Mutational analysis of a nanobody designed against a YlbF family regulator

The target is a YlbF family regulator from Thermoanaerobacteraceae.

Target sequence: MSLVLAKALELGAALSKCEELREVREAERAMLEDPAARALIEEFQNCRQELEWARLQGMEPTAEQEEAFRSVRERMNANPHIIRFLEVQERFEKVLQQVNQIISHALYGGCGGGCAGCSGCEE

Starting nanobody, numbered sequentially along the chain: QLQLVESGGGLVQAGGSMRLSCAASGFIRYMSMGWHRQAPGKQRELVAKIGNGGTLYDDSVKGRFTISRDNTKNTVYLQMNSLKVEDTAVYYCAAENDLRPEDKEYWGQGTQVTVSS

Structure prediction before any mutation:
């Protein structure tokens, strides 16, 4: 096993145990165990499908369809379990983005990682 | 922000098969996923879409292409069979968030598929 692959396995292990991923799994469980959250997710998907179907047929959505979509959107945005899941999911995705940024900096960074005075490197 | 990376494109002879993959940087379980394509000088067009309501295919690919997903791998696939020269295009993966109504559509950078006669 190469050194690079060995470090990649260590990174994977760290990611699998990180607090951010744990929070995502817990928030998803809470969301799926909440009957209200499950019903809202299904209702939103149905409403979006109806609007997309109307537009594909060259039709304007009815006022009733638009109101139904607005109503379910508002209720989804107010459900604490859906909100929590989206918040923790975003935090975990930012961890992954930061990992990618570290890798990219190592491959393409002009200063090379750890340069406290990166402005000095550009001189 | 969800990142989508397509792979599996390349050169293939007419009548052949090719499988495209779209790897997502986050969880796709609550996403509606799709493939679009854009031939030179043409507008981007929907090829296939997969969501909770099922699958949708453009008439030009129905019966030849199959969209599928693996939520555990956060990956969406497009199996392309009986390829035609007309299928030559850049293929893009796209995603919509089923839980966040105000989010814009997410797009990959695309993968070239070239079908030679």
């Amino acid at each position: 096993m190469s050194l690079v692959l060995a470090k990649a396995l260590e990174l994977g292990a760290a990611l699998s145990k990180c607090e951010e991923l744990r929070e995502v799994r817990e928030a998803e469980r809470a969301m799926l165990e909440d009957p209200a959250a499950r019903a809202l997710i299904e209702e939103f998907q149905n409403c979006r499908q109806e609007l997309e179907w109307a537009r594909l047929q060259g039709m304007e959505p009815t006022a009733e369809q638009e109101e139904a979509f607005r109503s379910v959107r508002e209720r989804m945005n107010a459900n604490p379990h859906i909100i929590r899941f989206l918040e923790v999911q975003e935090r975990f995705e930012k961890v992954l983005q930061q990992v990618n940024q570290i890798i990219s900096h190592a491959l393409y960074g002009g200063c090379g990682g750890g340069c406290a005075g990166c402005s000095g490197c550009e001189e | 922000q969800l990142q989508l990376v397509e792979s599996g494109g390349g050169l293939v002879q007419a009548g052949g098969s090719m499988r495209l993959s779209c790897a997502a940087s986050g969880f796709i379980r609550y996403m509606s996923m799709g493939w679009h394509r854009q031939a030179p000088g043409k507008q981007r067009e929907l090829v296939a879409k997969i969501g909770n309501g099922g699958t949708l295919y453009d008439d030009s690919v129905k019966g030849r292409f199959t969209i599928s997903r693996d939520n555990t791998k956060n990956t969406v696939y497009l199996q392309m069979n009986s390829l035609k020269v007309e299928d030559t295009a850049v293929y893009y993966c796209a995603a919509e968030n089923d839980l966040r109504p105000e989010d814009k559509e997410y797009w990959g950078q695309g993968t070239q598929v070239t079908v030679s006669s």

All structures and binding effects described here are computed rather than measured.

Next to the starting design, which is the first baseline, the R29G+Y30R+E102D mutant is predicted to bind far worse. In the baseline, binder Arg29 and Tyr30 engage target Glu28, the tyrosine also lies against target Met31 and Phe85, and binder Glu102 pairs with target Arg73. The mutant cannot be placed reliably, so its contacts are unknown and no single mutation can be blamed.

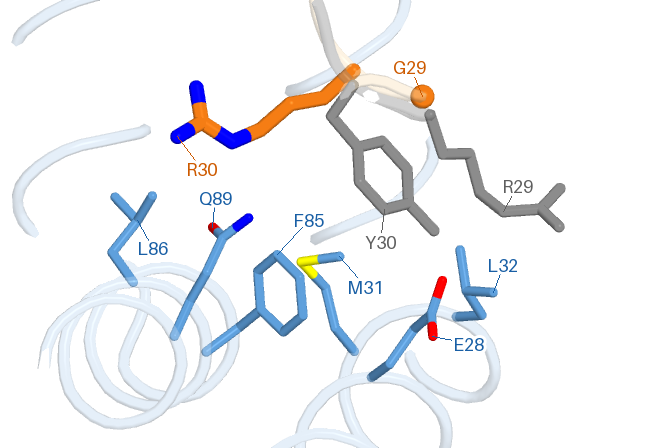
Y30R and R29G laid onto the earlier pose near target Glu28, Met31 and Phe85, with old side chains gray, new ones orange and target residues blue. These views use one predicted model apiece and draw its polar contacts as dashes; a bond that most other predictions lack is treated as absent in the text.

Compared with the baseline, the binder carrying G53N+R100F shows a large loss of predicted affinity. Binder Gly53 originally grazes target Gln49, and Arg100 rests on target Leu86. The new side chains may fit poorly, but without a dependable model of the complex the cause remains open.

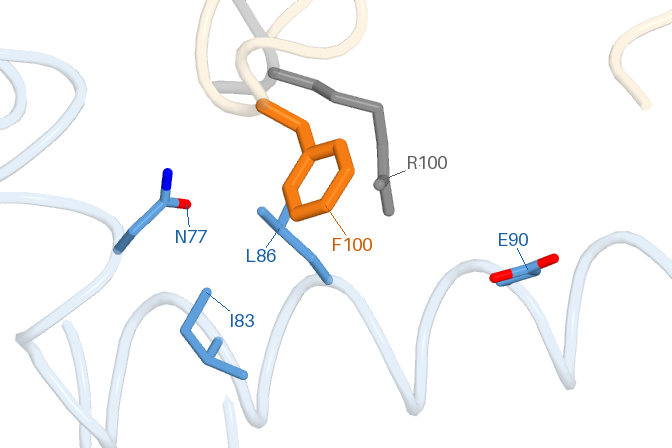
R100F near target Asn77, Ile83, Leu86 and Glu90.

Introducing M31Y is expected to raise binding. Binder Met31, in CDR1, has no stable partner, whereas tyrosine hydrogen-bonds to target Glu93. Its rigid ring probably delivers the hydroxyl to a carboxylate that methionine cannot engage. Elsewhere, binder Asn97 gains a hydrogen bond to target Gln89, and binder Asn52 loses one to Gln45. This mutant becomes the baseline.

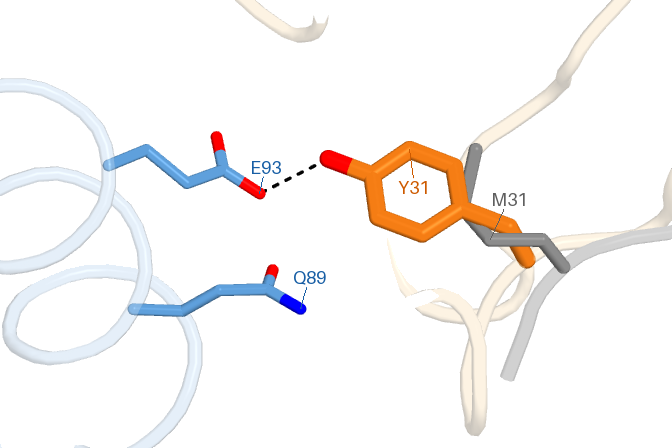
M31Y beside target Gln89 and Glu93.

Next to the new baseline, the K49E mutant is predicted to bind about equally well. Binder Lys49, in CDR2, sits near the similarly charged target Arg48. Glutamate forms a salt bridge with that arginine but also meets target Glu52, apparently trading one repulsion for another. Lysine is retained.

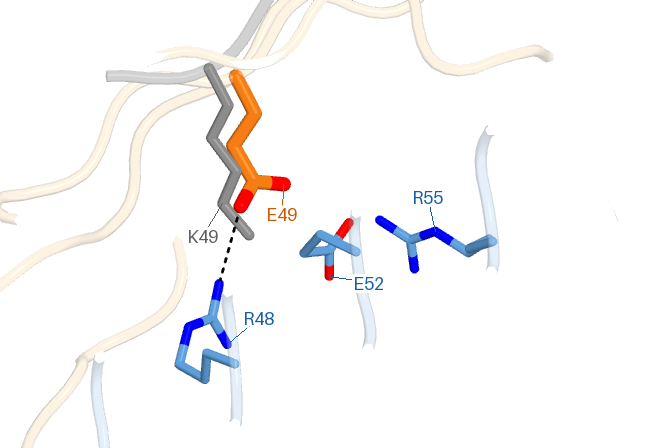
K49E among target Arg48, Glu52 and Arg55.

Compared with the baseline, the binder carrying N52E+D98Y shows a loss of computed affinity. The new glutamate contacts target Gln45 more closely than asparagine does. Binder Tyr98, in CDR3, preserves a hydrogen bond to Gln45 but replaces the aspartate's salt bridge to target Arg48 with simple packing. Losing that charge pair is a plausible cause, although the mutations are not tested separately.

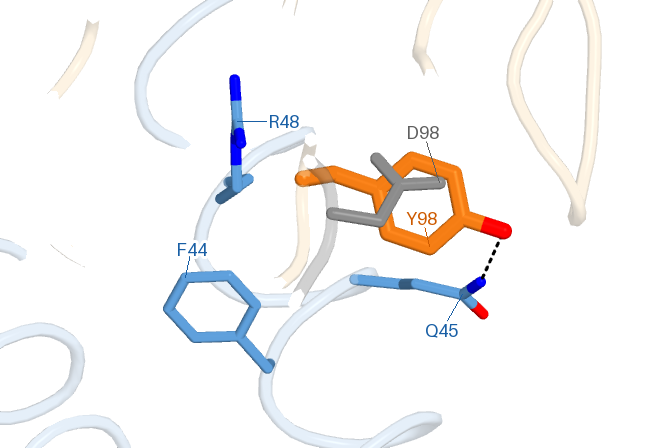
D98Y with target Phe44, Gln45 and Arg48.

Introducing R29Q+G53R+R100S is predicted to raise binding, and all three mutations enter the baseline. Binder Gln29 gives up the salt bridge to target Glu28, Arg53 skims target Gln45, Asn46 and Gln49, and Ser100 lies loosely by target Phe44, Arg48 and Leu86. Binder Lys49 also settles against target Glu52. These mostly light contacts do not explain the gain.

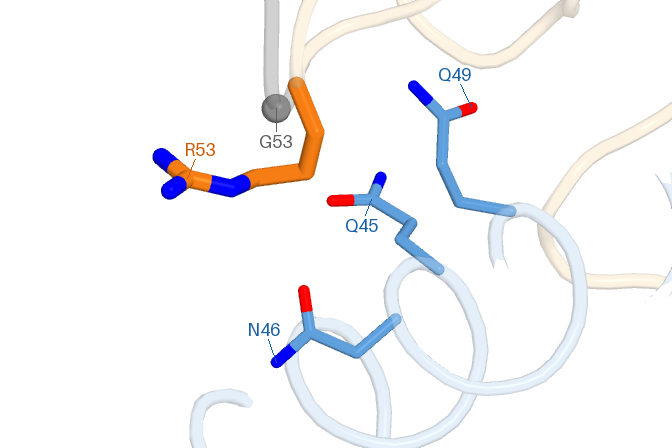
G53R near target Gln45, Asn46 and Gln49.

Next to this baseline, the G26T+F27L+Y30R mutant is modelled as binding far worse. Binder Thr26 reaches target Glu93, but Leu27 keeps only target Phe92, whereas phenylalanine also touches Leu21. Binder Arg30 forms a salt bridge with target Glu28 while losing the tyrosine's contact with Met31. Removing both aromatic rings probably leaves this hydrophobic surface less well covered.

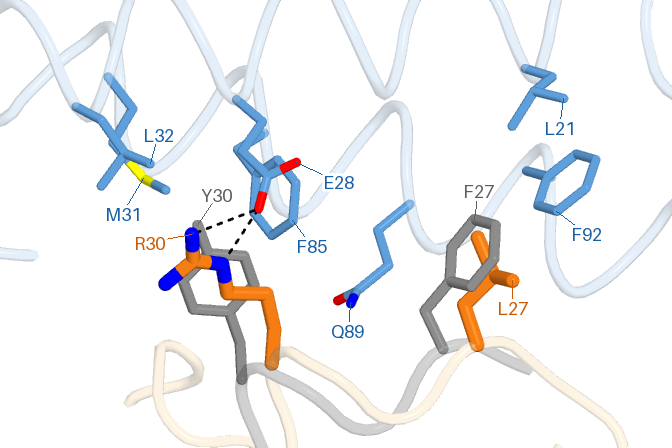
Y30R and F27L with target Leu21, Glu28, Met31, Phe85 and Phe92.

Compared with the baseline, the binder carrying only F27Y shows a large loss of predicted affinity. Binder Phe27 contacts target Leu21 and Phe92, while tyrosine touches Leu21 and Val24 and leaves Phe92. The residues differ by just a hydroxyl, which suggests that this nonpolar site cannot take the polar group without displacing the ring.

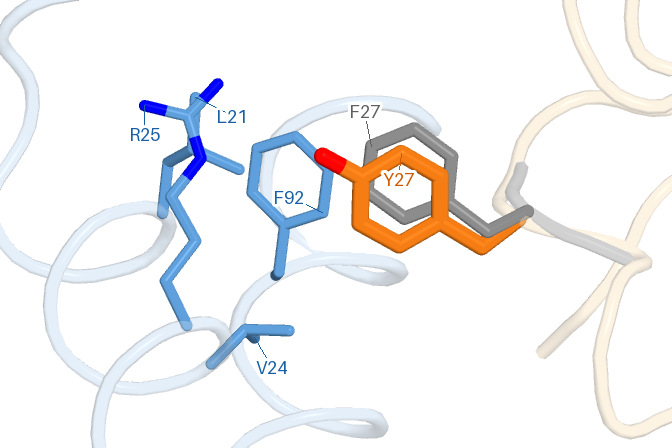
F27Y among target Leu21, Val24, Arg25 and Phe92.

Introducing Y30N+N97D is expected to lower binding sharply. Binder Asn30 holds none of the tyrosine's contacts with target Glu28, Met31 and Phe85. Binder Asp97 exchanges hydrogen bonds to target Arg48 and Gln89 for a backbone bond to Gln45. The nanobody shifts, and its Phe27 and Tyr31 also lose their partners, suggesting that one or both replaced residues help set its orientation.

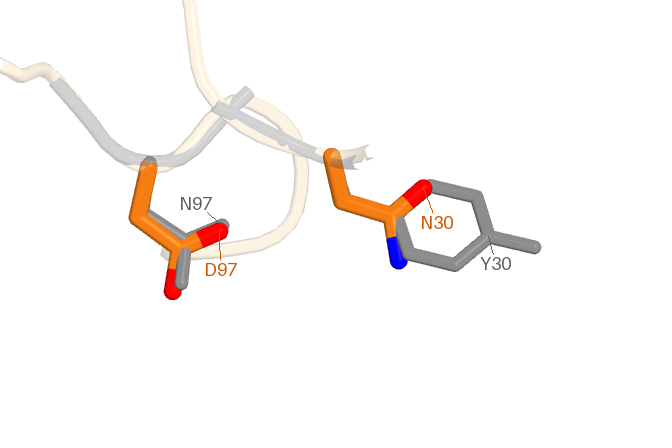
Y30N and N97D, with the earlier binder laid onto the mutant's pose.

Next to the baseline, the Y30R+R53G+L99I mutant is predicted to bind worse. Binder Arg30 again pairs with target Glu28 but misses Met31, Gly53 makes no lasting contact, and Ile99 keeps the leucine's hydrophobic partners except target Met76. Every mutant lacking Tyr30 so far fares poorly, consistent with a need for its ring, although each carries other mutations too.

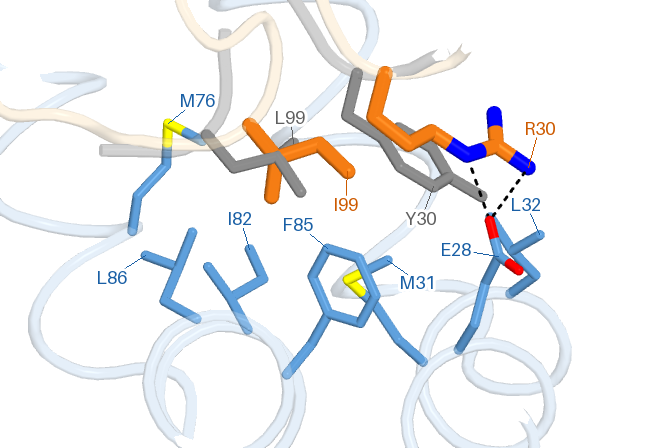
L99I and Y30R with target Glu28, Met31, Met76, Phe85 and Leu86.

Compared with the baseline, the binder carrying N52T+P101S shows essentially no change in computed affinity and is not kept. Binder Thr52 adds a hydrogen bond to target Gln45. Binder Ser101 retains the proline's backbone bond to target Arg73 and hydrogen-bonds to Asn77. The new bonds may do little more than replace those made with water.

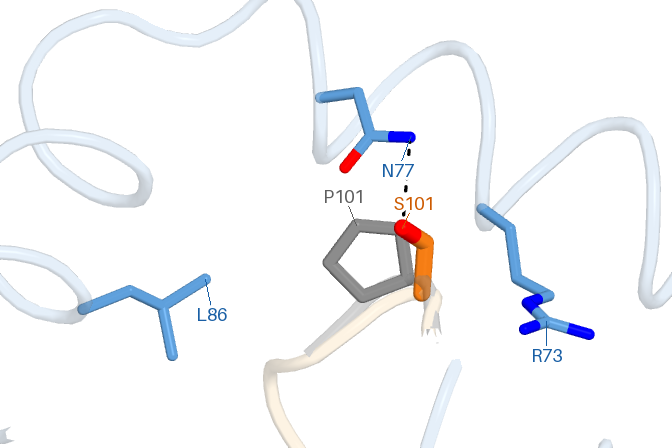
P101S near target Arg73, Asn77 and Leu86.

Introducing P101F is predicted to leave binding about the same, so proline stays. Phenylalanine keeps the backbone bond to target Arg73 and spreads over Arg73, Met76, Asn77 and Ile83. Since proline, serine and phenylalanine all make that bond, the backbone may matter more here than the side chain.

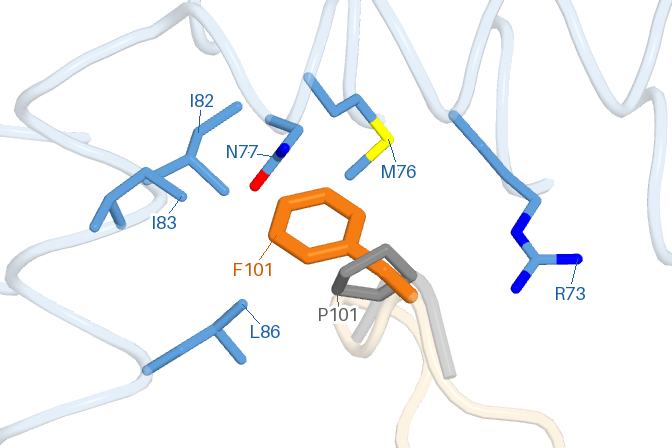
P101F with target Arg73, Met76, Asn77 and Ile83.

Next to the baseline, the D58I mutant is modelled as binding about equally well and is not adopted. Binder Asp58 only brushes target Leu56, and isoleucine finds no regular partner, as might be expected at the edge of an interface.

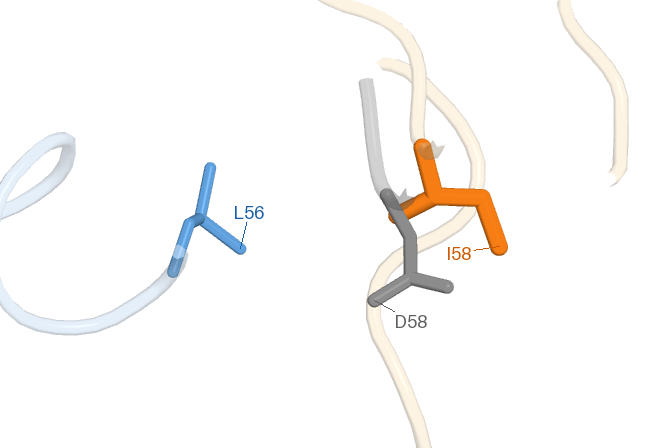
D58I near target Leu56.

Compared with the baseline, the binder carrying L56F+D58Y shows no appreciable change in predicted affinity. Binder Leu56 lies against target Glu52 and the target's own Leu56. Phenylalanine swaps the Glu52 contact for Trp53, while binder Tyr58 stays unengaged. One patch of packing seems to substitute for another, and the baseline stands.

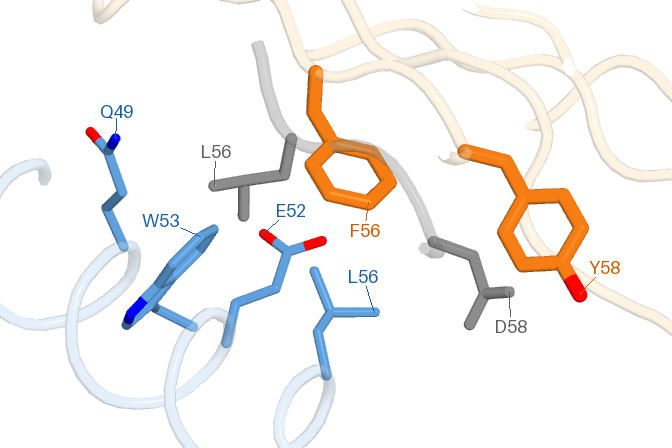
L56F and D58Y with target Gln49, Glu52, Trp53 and Leu56.

Introducing Y31N+N52L is expected to lower binding greatly. Binder Leu52 rests on target Gln45, but Asn31, much shorter than tyrosine, loses the hydrogen bond to target Glu93. Given the effect of M31Y alone, position 31 is the likelier cause, though a cost from the leucine is not excluded.

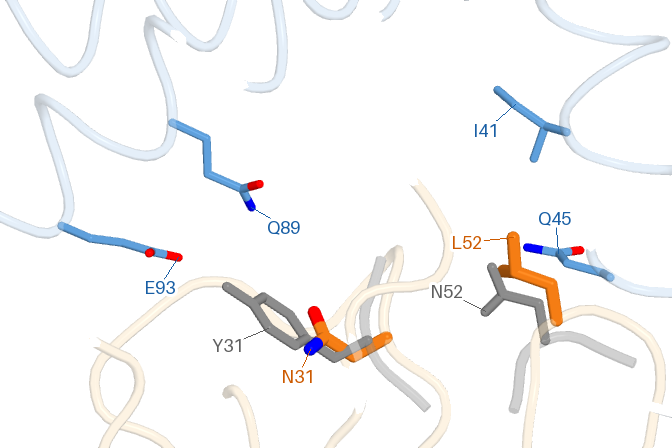
N52L and Y31N with target Ile41, Gln45, Gln89 and Glu93.

Next to the baseline, the N52H mutant is predicted to bind about equally well. Histidine lies against target Gln45 and hydrogen-bonds to it, where asparagine makes only slight contact. As with threonine, closer contact here appears to add little, and asparagine remains.

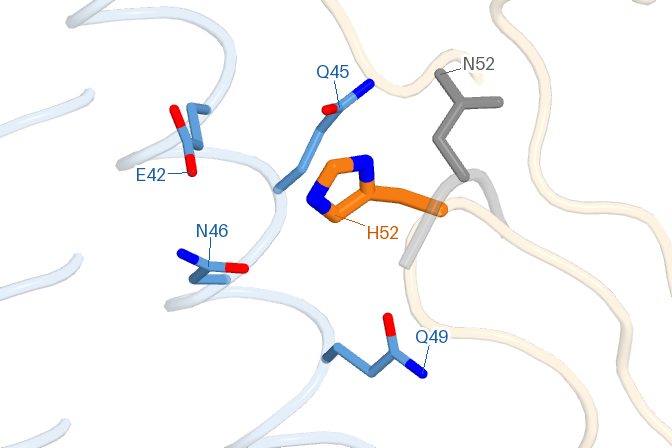
N52H near target Glu42, Gln45, Asn46 and Gln49.

Compared with the baseline, the binder carrying E96Q+L99I shows a gain in predicted affinity, and both mutations are kept. Binder Gln96 replaces a salt bridge to target Arg48 with a hydrogen bond and packing. Binder Ile99 sits against target Met31, Ile41, Phe85 and Leu86, giving up Met76. Nearby, binder Asp98 gains a backbone bond to target Gln45, and Ser100 closes on target Leu86. Binder Glu96 lies near target Glu52 in the starting design, so removing its charge may ease repulsion, but neither mutation is tested alone.

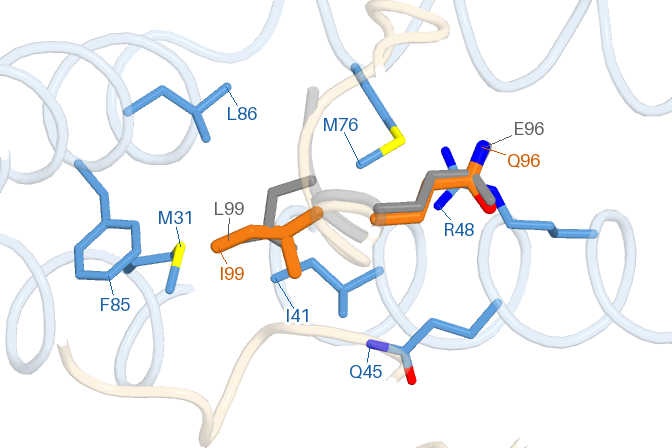
L99I and E96Q with target Met31, Ile41, Arg48, Phe85 and Leu86.

This last mutant is the best design overall. It carries R29Q+M31Y+G53R+E96Q+L99I+R100S, has a confidently modelled interface, and is predicted to bind far better than the starting nanobody.

Final sequence: QLQLVESGGGLVQAGGSMRLSCAASGFIQYYSMGWHRQAPGKQRELVAKIGNRGTLYDDSVKGRFTISRDNTKNTVYLQMNSLKVEDTAVYYCAAQNDISPEDKEYWGQGTQVTVSS

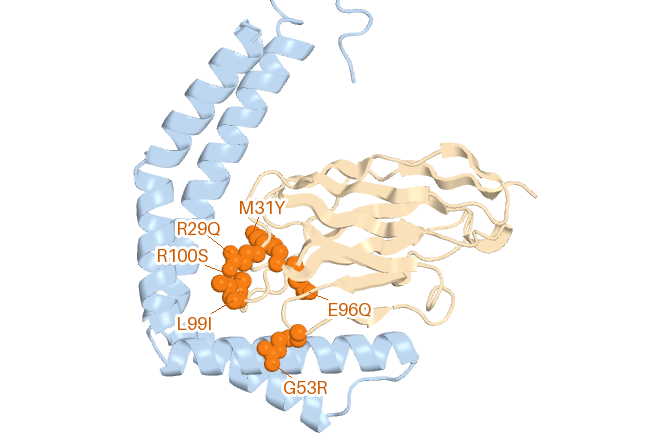
The final complex, with the target pale blue, the binder pale orange and side chains that differ from the start as orange spheres.

The predictions favor an aromatic CDR1 against this helical surface. Binder position 27 suits a nonpolar phenylalanine against target Leu21 and Phe92. Position 30 suits a tyrosine, which both hydrogen-bonds to target Glu28 and covers Met31 and Phe85, and position 31 a tyrosine that reaches target Glu93.

In CDR3, the favored arrangement places a branched aliphatic residue at 99 on the patch formed by target Met31, Ile41, Phe85 and Leu86. Around target Arg48, it combines an acidic Asp98 with neutral, polar Gln96, Asn97 and Ser100. In CDR2, the final model pairs binder Arg53 with target Glu42 and binder Lys49 with target Glu52, although the arginine's benefit is not isolated and the lysine appears replaceable.

The predictions argue against adding a hydroxyl at binder position 27 and, on the evidence of combined mutations, against replacing Tyr30, Tyr31, Asn97 or Asp98. The substitutions tried at binder positions 52, 56, 58 and 101 bring no predicted gain, even where they add contacts.